# Shaping a minibinder against the biotin carboxyl carrier protein of acetyl-CoA carboxylase

Target sequence: MTMDLRKLKKLIDLVQESGISELEITEGEEKVRISKAGPNFVMPTAMPNFNYGAPPAHQVGAPNQTSTPQVTNQAPEAVNPDDEGHVVKSPMVGTFYRSPSPGSPPFAEVGQSVSEGQTLCIIEAMKLLNEIESDVSGTIKRILVENGQPIEYGQPLFIIS

Starting binder, 63 residues: GRVIFIRFRFEDKDQPERVVLIIRLLLEILTDDDEDRPVRVKIHPYESDDYVEIRLEFEFDDD

The predicted pose of the binder on its target:
């Protein structure tokens, strides 16, 4: 285990400087856990109220009688993501890519059925290639961003229904 | 291949671009700055009222 002390110091410095309250790293049988002393600053505030922070599941009681059987013509409209499906959001800032390489077919298209765990796109930043996987099985209703577009943390990318 | 699992929490939700920087810094520390190629990563954020927890894994090829 060469360099472990130097790496540990760098990790501790990162935790102290970055605003991370806890960091845990596991590789094989080795585990390192670093906690900032921030819990000592958590004054005993009563927290009987635990409003869940889950994303709201929006169910708009839209009439099901909209007869637009269009599945092949996508209008380029700036529409808000609605609450009719599962929204896949980016876990990081980066650049959106629909394909594994230039010239390759996209991972997924509007109207395509996808399974839970299926790769939908890549968000690339600082040489990190984050393969975004679907959280659900369903059909891609909408792709909200374009290939090569800069993406923000938490930005909606797909709607799957 | 080599797989490294990481979990970290932060309480400042106003700085989302720092997530990428933190992940890159972690990669550089853990690989001793010797990885020049794009690294595959899977990132699973969890958000609550008080913090964001990022669970991620680095996957390295056999080289």
């Amino acid at each position: 285990m060469t360099m472990d002390l130097r790496k540990l110091k760098k990790l501790i410095d990162l935790v102290q400087e970055s605003g991370i309250s806890e960091l845990e790293i596991t590789e094989g049988e080795e585990k390192v856990r670093i906690s900032k002393a921030g819990p000592n600053f958590v004054m005993p505030t009563a927290m009987p109220n635990f409003n869940y922070g889950a994303p709201p599941a929006h169910q708009v009681g839209a009439p099901n009688q909209t007869s637009t059987p269009q599945v092949t013509n996508q209008a380029p409209e700036a529409v808000n993501p609605d609450d009719e499906g599962h929204v896949v959001k980016s876990p990081m800032v980066g650049t959106f890519y629909r394909s594994p390489s230039p010239g390759s077919p996209p991972f997924a298209e509007v109207g395509q059925s996808v399974s839970e765990g299926q790769t939908l796109c890549i968000i690339e930043a600082m040489k990190l290639l984050n393969e975004i996987e679907s959280d659900v099985s369903g059909t891609i209703k909408r792709i909200l961003v374009e290939n090569g577009q800069p993406i923000e943390y938490g930005q909606p990318l797909f709607i799957i229904s | 291949g080599r797989v490294i699992f990481i979990r970290f929490r932060f309480e400042d939700k106003d700085q989302p671009e720092r997530v990428v920087l933190i992940i890159r810094l972690l990669l550089e520390i853990l690989t001793d700055d010797d990885e020049d190629r794009p690294v595959r990563v899977k990132i699973h954020p969890y958000e609550s009222d008080d913090y964001v927890e990022i669970r991620l894994e680095f996957e390295f090829d056999d080289d």

The binder's first strand pairs with the target strand spanning S21 to E27, and its second runs along target L129 to E133. Its helix lies against the target's helix around L14 and a largely hydrophobic patch including P91, M92 and L128. All structures and binding effects here are computed, not measured. Each round mutates the best design so far.

## The two strands and the start of the helix

Binder F8 rests on target I20 and L23, and binder P16 on target Y153. F8V with P16I: keep or toss? Toss; predicted binding worsens. I16 still meets target Y153, but V8 reaches only target I20, so the smaller side chain may underfill its hydrophobic site.

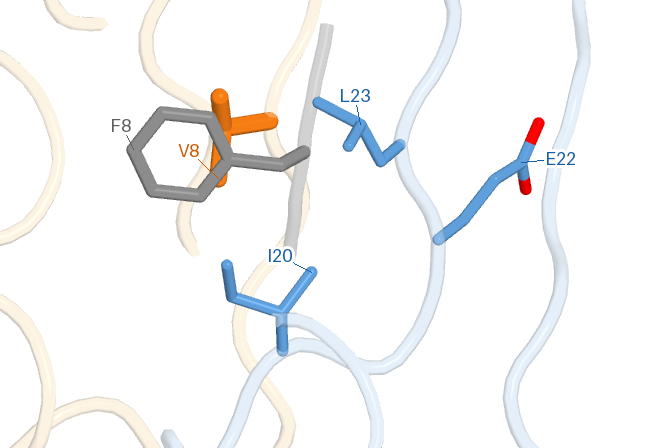
F8V beside target I20, E22 and L23, with the old side chain gray, the new one orange and target residues blue. Dashes in these pictures mark polar contacts in a single prediction; the description keeps to bonds found in a majority of the models.

Binder P38 touches target L129, V39 forms backbone hydrogen bonds with target K127 and L129, and D49 has no lasting contact. Should P38D, V39I and D49Y be avoided? Yes, modelled binding drops. None of the new residues holds the target steadily, which suggests this end of the strand pairing loosens.

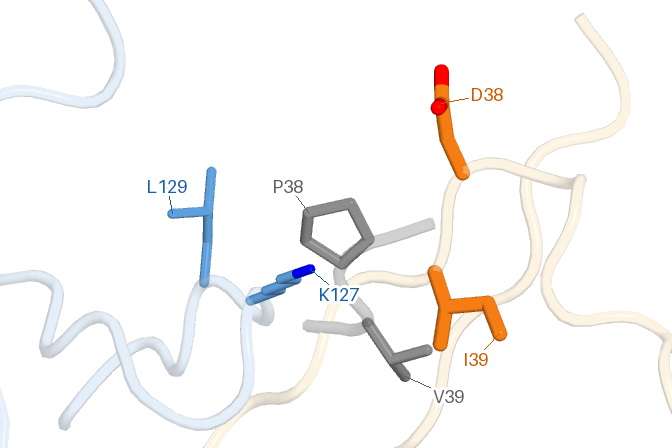
V39I and P38D with target K127 and L129.

Binder I6 lies against target I25, and P16 against target Y153. Is binding diminished in the I6A, P16L variant? Yes, according to the prediction. L16 keeps its partner, while A6 only grazes target E24 and I25, probably leaving a gap.

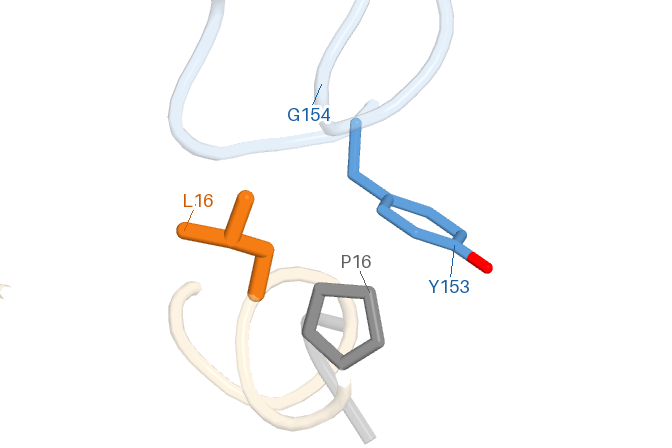
P16L with target Y153 and G154.

## The helix and its surroundings

Binder L30 touches target I25 and hydrogen-bonds through its backbone to target K7; E11 and F58 merely brush target S21 and L128, respectively. Do E11Y, L30Y and F58M impair binding? Yes, computed binding is impaired. Y11 settles on target S21, M58 loses touch, and Y30 meets target K7 and I25 without the hydrogen bond. Binder L26 also leaves target L23, perhaps displaced by the nearby ring.

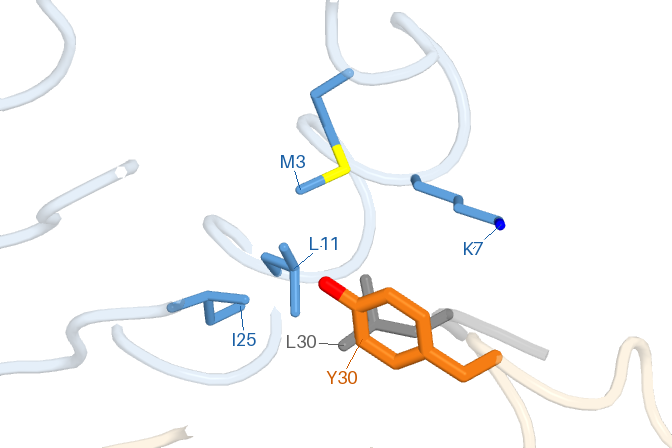
L30Y among target M3, K7, L11 and I25.

Binder L26 sits on target L14 and L23, while F58 skims target L128. L26Y with F58W: keep or toss? Toss; binding is expected to weaken. Y26 shifts to target L11 and I25, W58 has no steady partner, and binder L30 loses target I25. Bulky aromatics may crowd a groove that suits leucine.

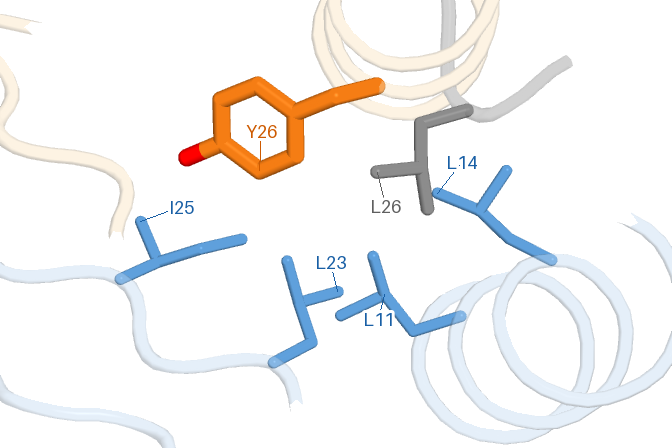
L26Y among target L11, L14, L23 and I25.

Binder V19 has no stable contact, and I23 leans on target L128. Should V19L and I23Q be avoided? No, they boost predicted binding, and both carry forward. The longer L19 reaches target P91 and M92, while Q23 retains target L128 and hydrogen-bonds to target N130. Added hydrophobic burial and a well-placed amide could each contribute.

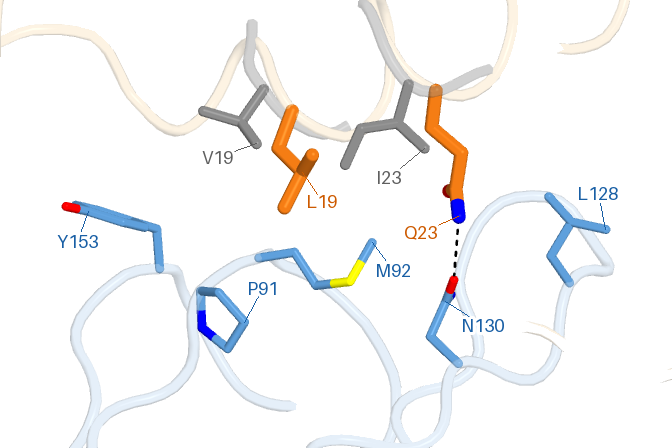
I23Q and V19L with target P91, M92, L128, N130 and Y153.

## The strands and adjoining loop

Binder E11 now touches target G19, I20 and S21, with a backbone bond to G19 and a salt bridge to target K36. Binder V41 meets target N130 and pairs with the backbone of target E131. Is binding diminished with E11R and V41K? Yes, sharply, in the model. K41 preserves its contacts, but R11 keeps only target S21. Reversing the charge near a target lysine may be part of the cost.

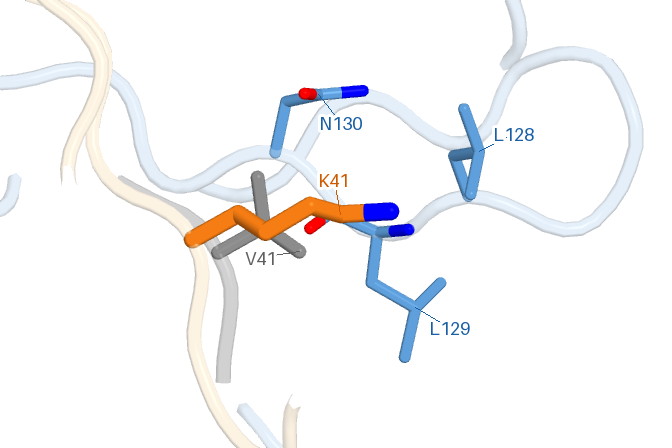
V41K with target L128, L129 and N130.

Binder I6 contacts target I25, and K42 contacts target E133. Do I6Y and K42G impair binding? Yes, predicted binding suffers badly. The complex cannot be modelled reliably, so contacts offer no explanation, though tyrosine could crowd one strand and flexible glycine destabilize the other.

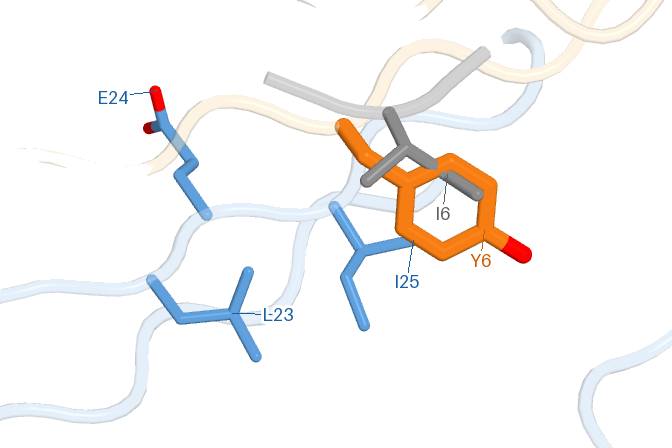
I6Y with target L23, E24 and I25.

Binder R2 forms a salt bridge with target E27, and E11 one with target K36. R2S with E11D: keep or toss? Toss; computed binding worsens. S2 just brushes target T2, and D11 hydrogen-bonds to target G19 and S21. Both salt bridges disappear, a plausible cause.

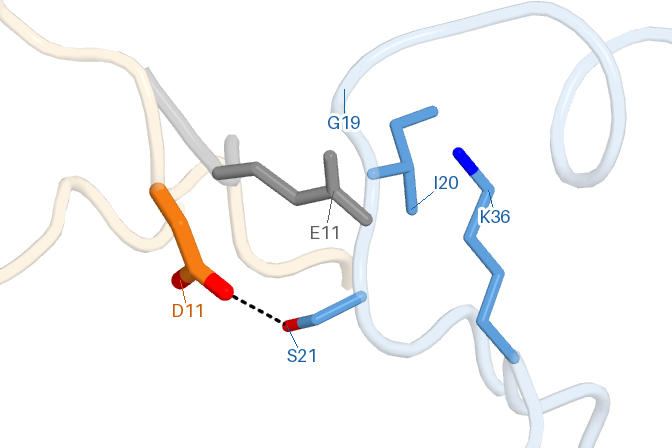
E11D with target G19, I20, S21 and K36.

Binder F5 pairs with the backbone of target T26, and R18 touches target S18 and hydrogen-bonds to its backbone. Should F5D and R18G be avoided? Not necessarily; the predicted effect is about neutral, and the best design so far stands. D5 keeps the pairing and G18 loses contact, suggesting neither original side chain is essential.

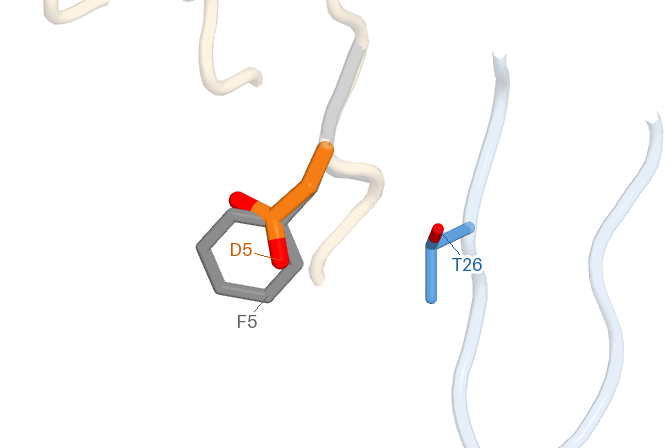
F5D with target T26.

## The helix and the edges of the hydrophobic patch

Binder P16, L25 and P45 touch target Y153, L14 and P91, respectively. Is binding diminished in the P16V, L25R, P45V variant? No; modelled binding is enhanced, and all three carry forward. Each new residue keeps the same partner, so the contacts do not explain the gain. Replacing prolines might ease the backbone, but no mutation is tested alone.

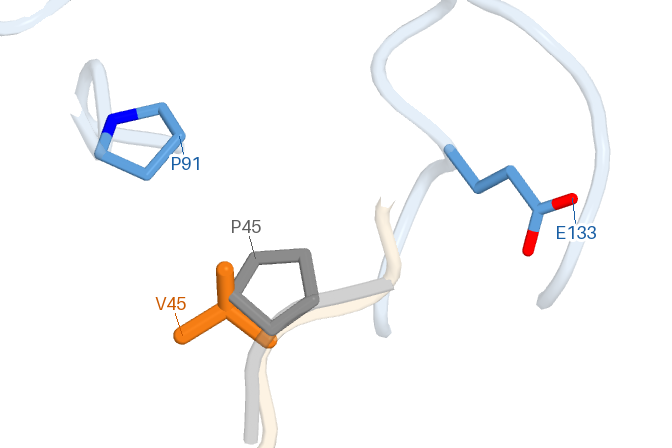
P45V with target P91 and E133.

Binder V20 nestles against target M92 and M126, L27 touches target L128, and D49 has no steady partner. Do V20N, L27V and D49E impair binding? Yes, severely, by prediction. N20 moves to target V93 and Y153, hydrogen-bonding to the latter's backbone; V27 scarcely reaches target L128, and E49 stays free. A polar amide probably suits the two methionines poorly.

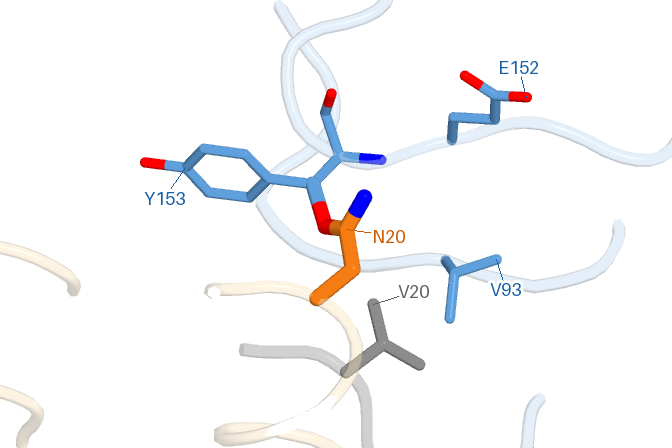
V20N with target V93, E152 and Y153, the old binder superimposed on the new pose.

Binder R18 bonds to the backbone of target S18, R25 rests on target L14, and V41 meets target N130 and E131. R18Y, R25E and V41Y: keep or toss? Toss; expected binding falls. Y18 loses contact, E25 stays on target L14, and Y41 adds target L128 and L129. Binder L27 and P38 both lose target L128, so the ring may displace useful packing.

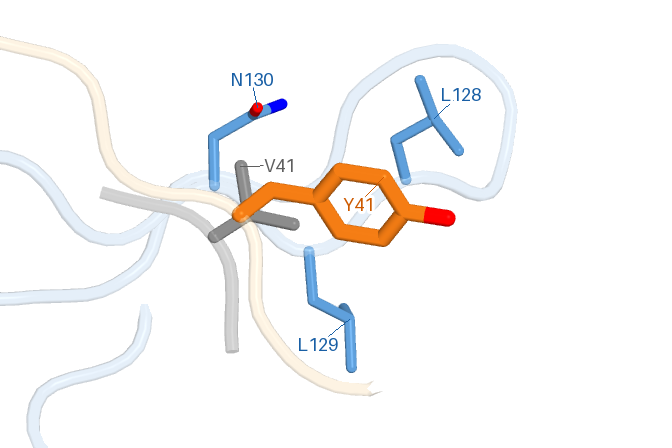
V41Y with target L128, L129 and N130.

## Along the paired strands

Binder R2 bridges to target E27, F5 pairs with target T26, and P38 touches target L128. Should R2Y, F5N and P38K be avoided? Yes, predicted binding drops steeply. Y2 touches target E27 without a salt bridge, and K38 forms one with target E124. The pose shifts, with N5 pairing with target E24 and binder V3 taking target T26. This two-residue slip in register likely matters.

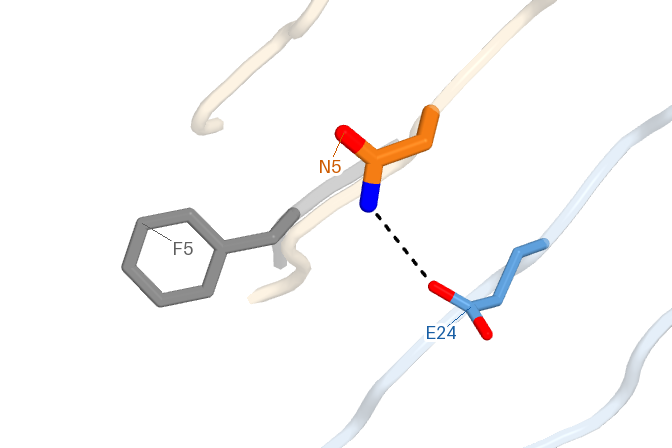
F5N with target E24, the old binder superimposed on the new pose.

Binder I4 touches target E27, and L21 has no regular contact. Binder I43 meets target M92, N130 and I132 and pairs with the backbone of target E131 and E133. Is binding diminished with I4V, L21M and I43M? No, computed binding is about the same, and the best design so far stays. V4 and M21 behave as before, while M43 trades target N130 for P91 and keeps the pairing. These similar hydrophobic side chains seem tolerated.

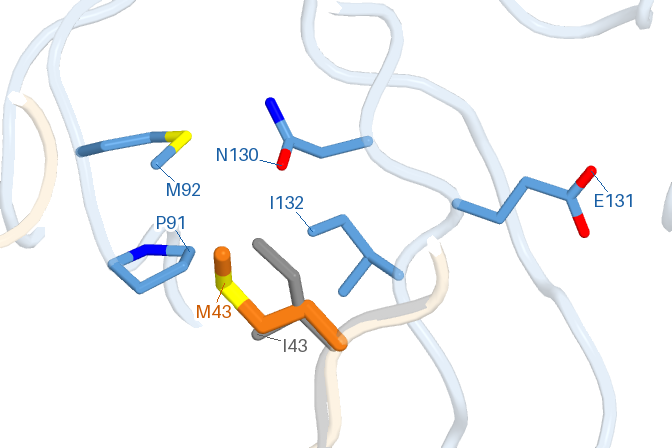
I43M with target P91, M92, N130, E131 and I132.

Binder F5 pairs with target T26, and R9 with target S21 and E22. Salt bridges join binder R9 to target E22 and binder D32 to target K7. Do F5S, R9F and D32Y impair binding? Yes, modelled binding is greatly impaired. No trustworthy pose emerges, so blaming the removal of two charge pairs remains a guess.

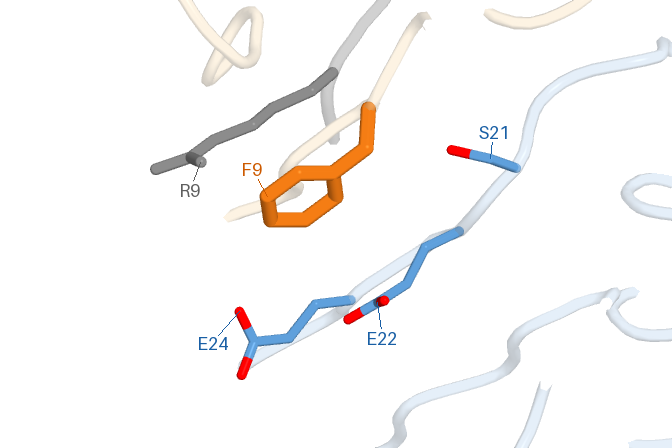
R9F with target S21, E22 and E24.

Binder L19 covers target P91 and M92, R25 touches target L14, and V41 meets target N130 and E131. L19K, R25N and V41H: keep or toss? Toss; predicted binding is far worse. K19 turns to hydrogen-bond with target Y153, N25 keeps target L14, and H41 spreads over target L128 to N130 without the backbone bond. Lost hydrophobic cover and weaker pairing may both count.

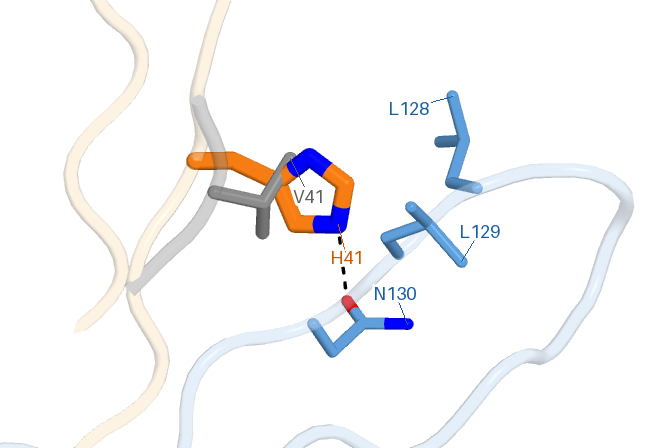
V41H with target L128, L129 and N130.

## What this target wants

The best design carries P16V, V19L, I23Q, L25R and P45V, and its confidently modelled interface is predicted to bind far better than the start.

Its sequence: GRVIFIRFRFEDKDQVERLVLIQRRLLEILTDDDEDRPVRVKIHVYESDDYVEIRLEFEFDDD

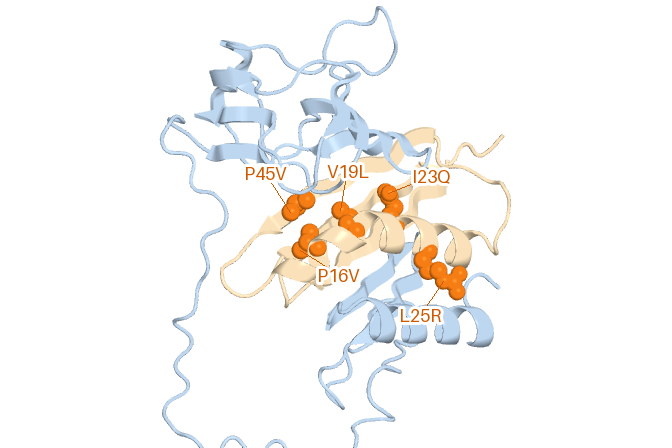
The whole complex, with the target pale blue, the binder pale orange and the side chains changed from the start as orange spheres.

Because mutations came in groups, single-position preferences are inferences. The predictions favor two strands held in register: binder positions 5, 7 and 9 along target S21 to T26, and 41 and 43 along target E131 to E133. They favor well-fitted hydrophobic side chains on the binder, with I6 and F8 on the target strand, L26 and L30 near the target helix, and L19, V20 and L27 on the patch. Binder Q23 supplies an amide for target N130, while R2, R7, R9 and D32 meet opposite charges.

Binder positions 4, 5, 18, 21 and 43 appear to allow some variation. The predictions argue against shrinking positions 6 or 8, putting tyrosine at 6, 26 or 30, enlarging V41, making 19 or 20 polar, and removing the salt bridges around the rim.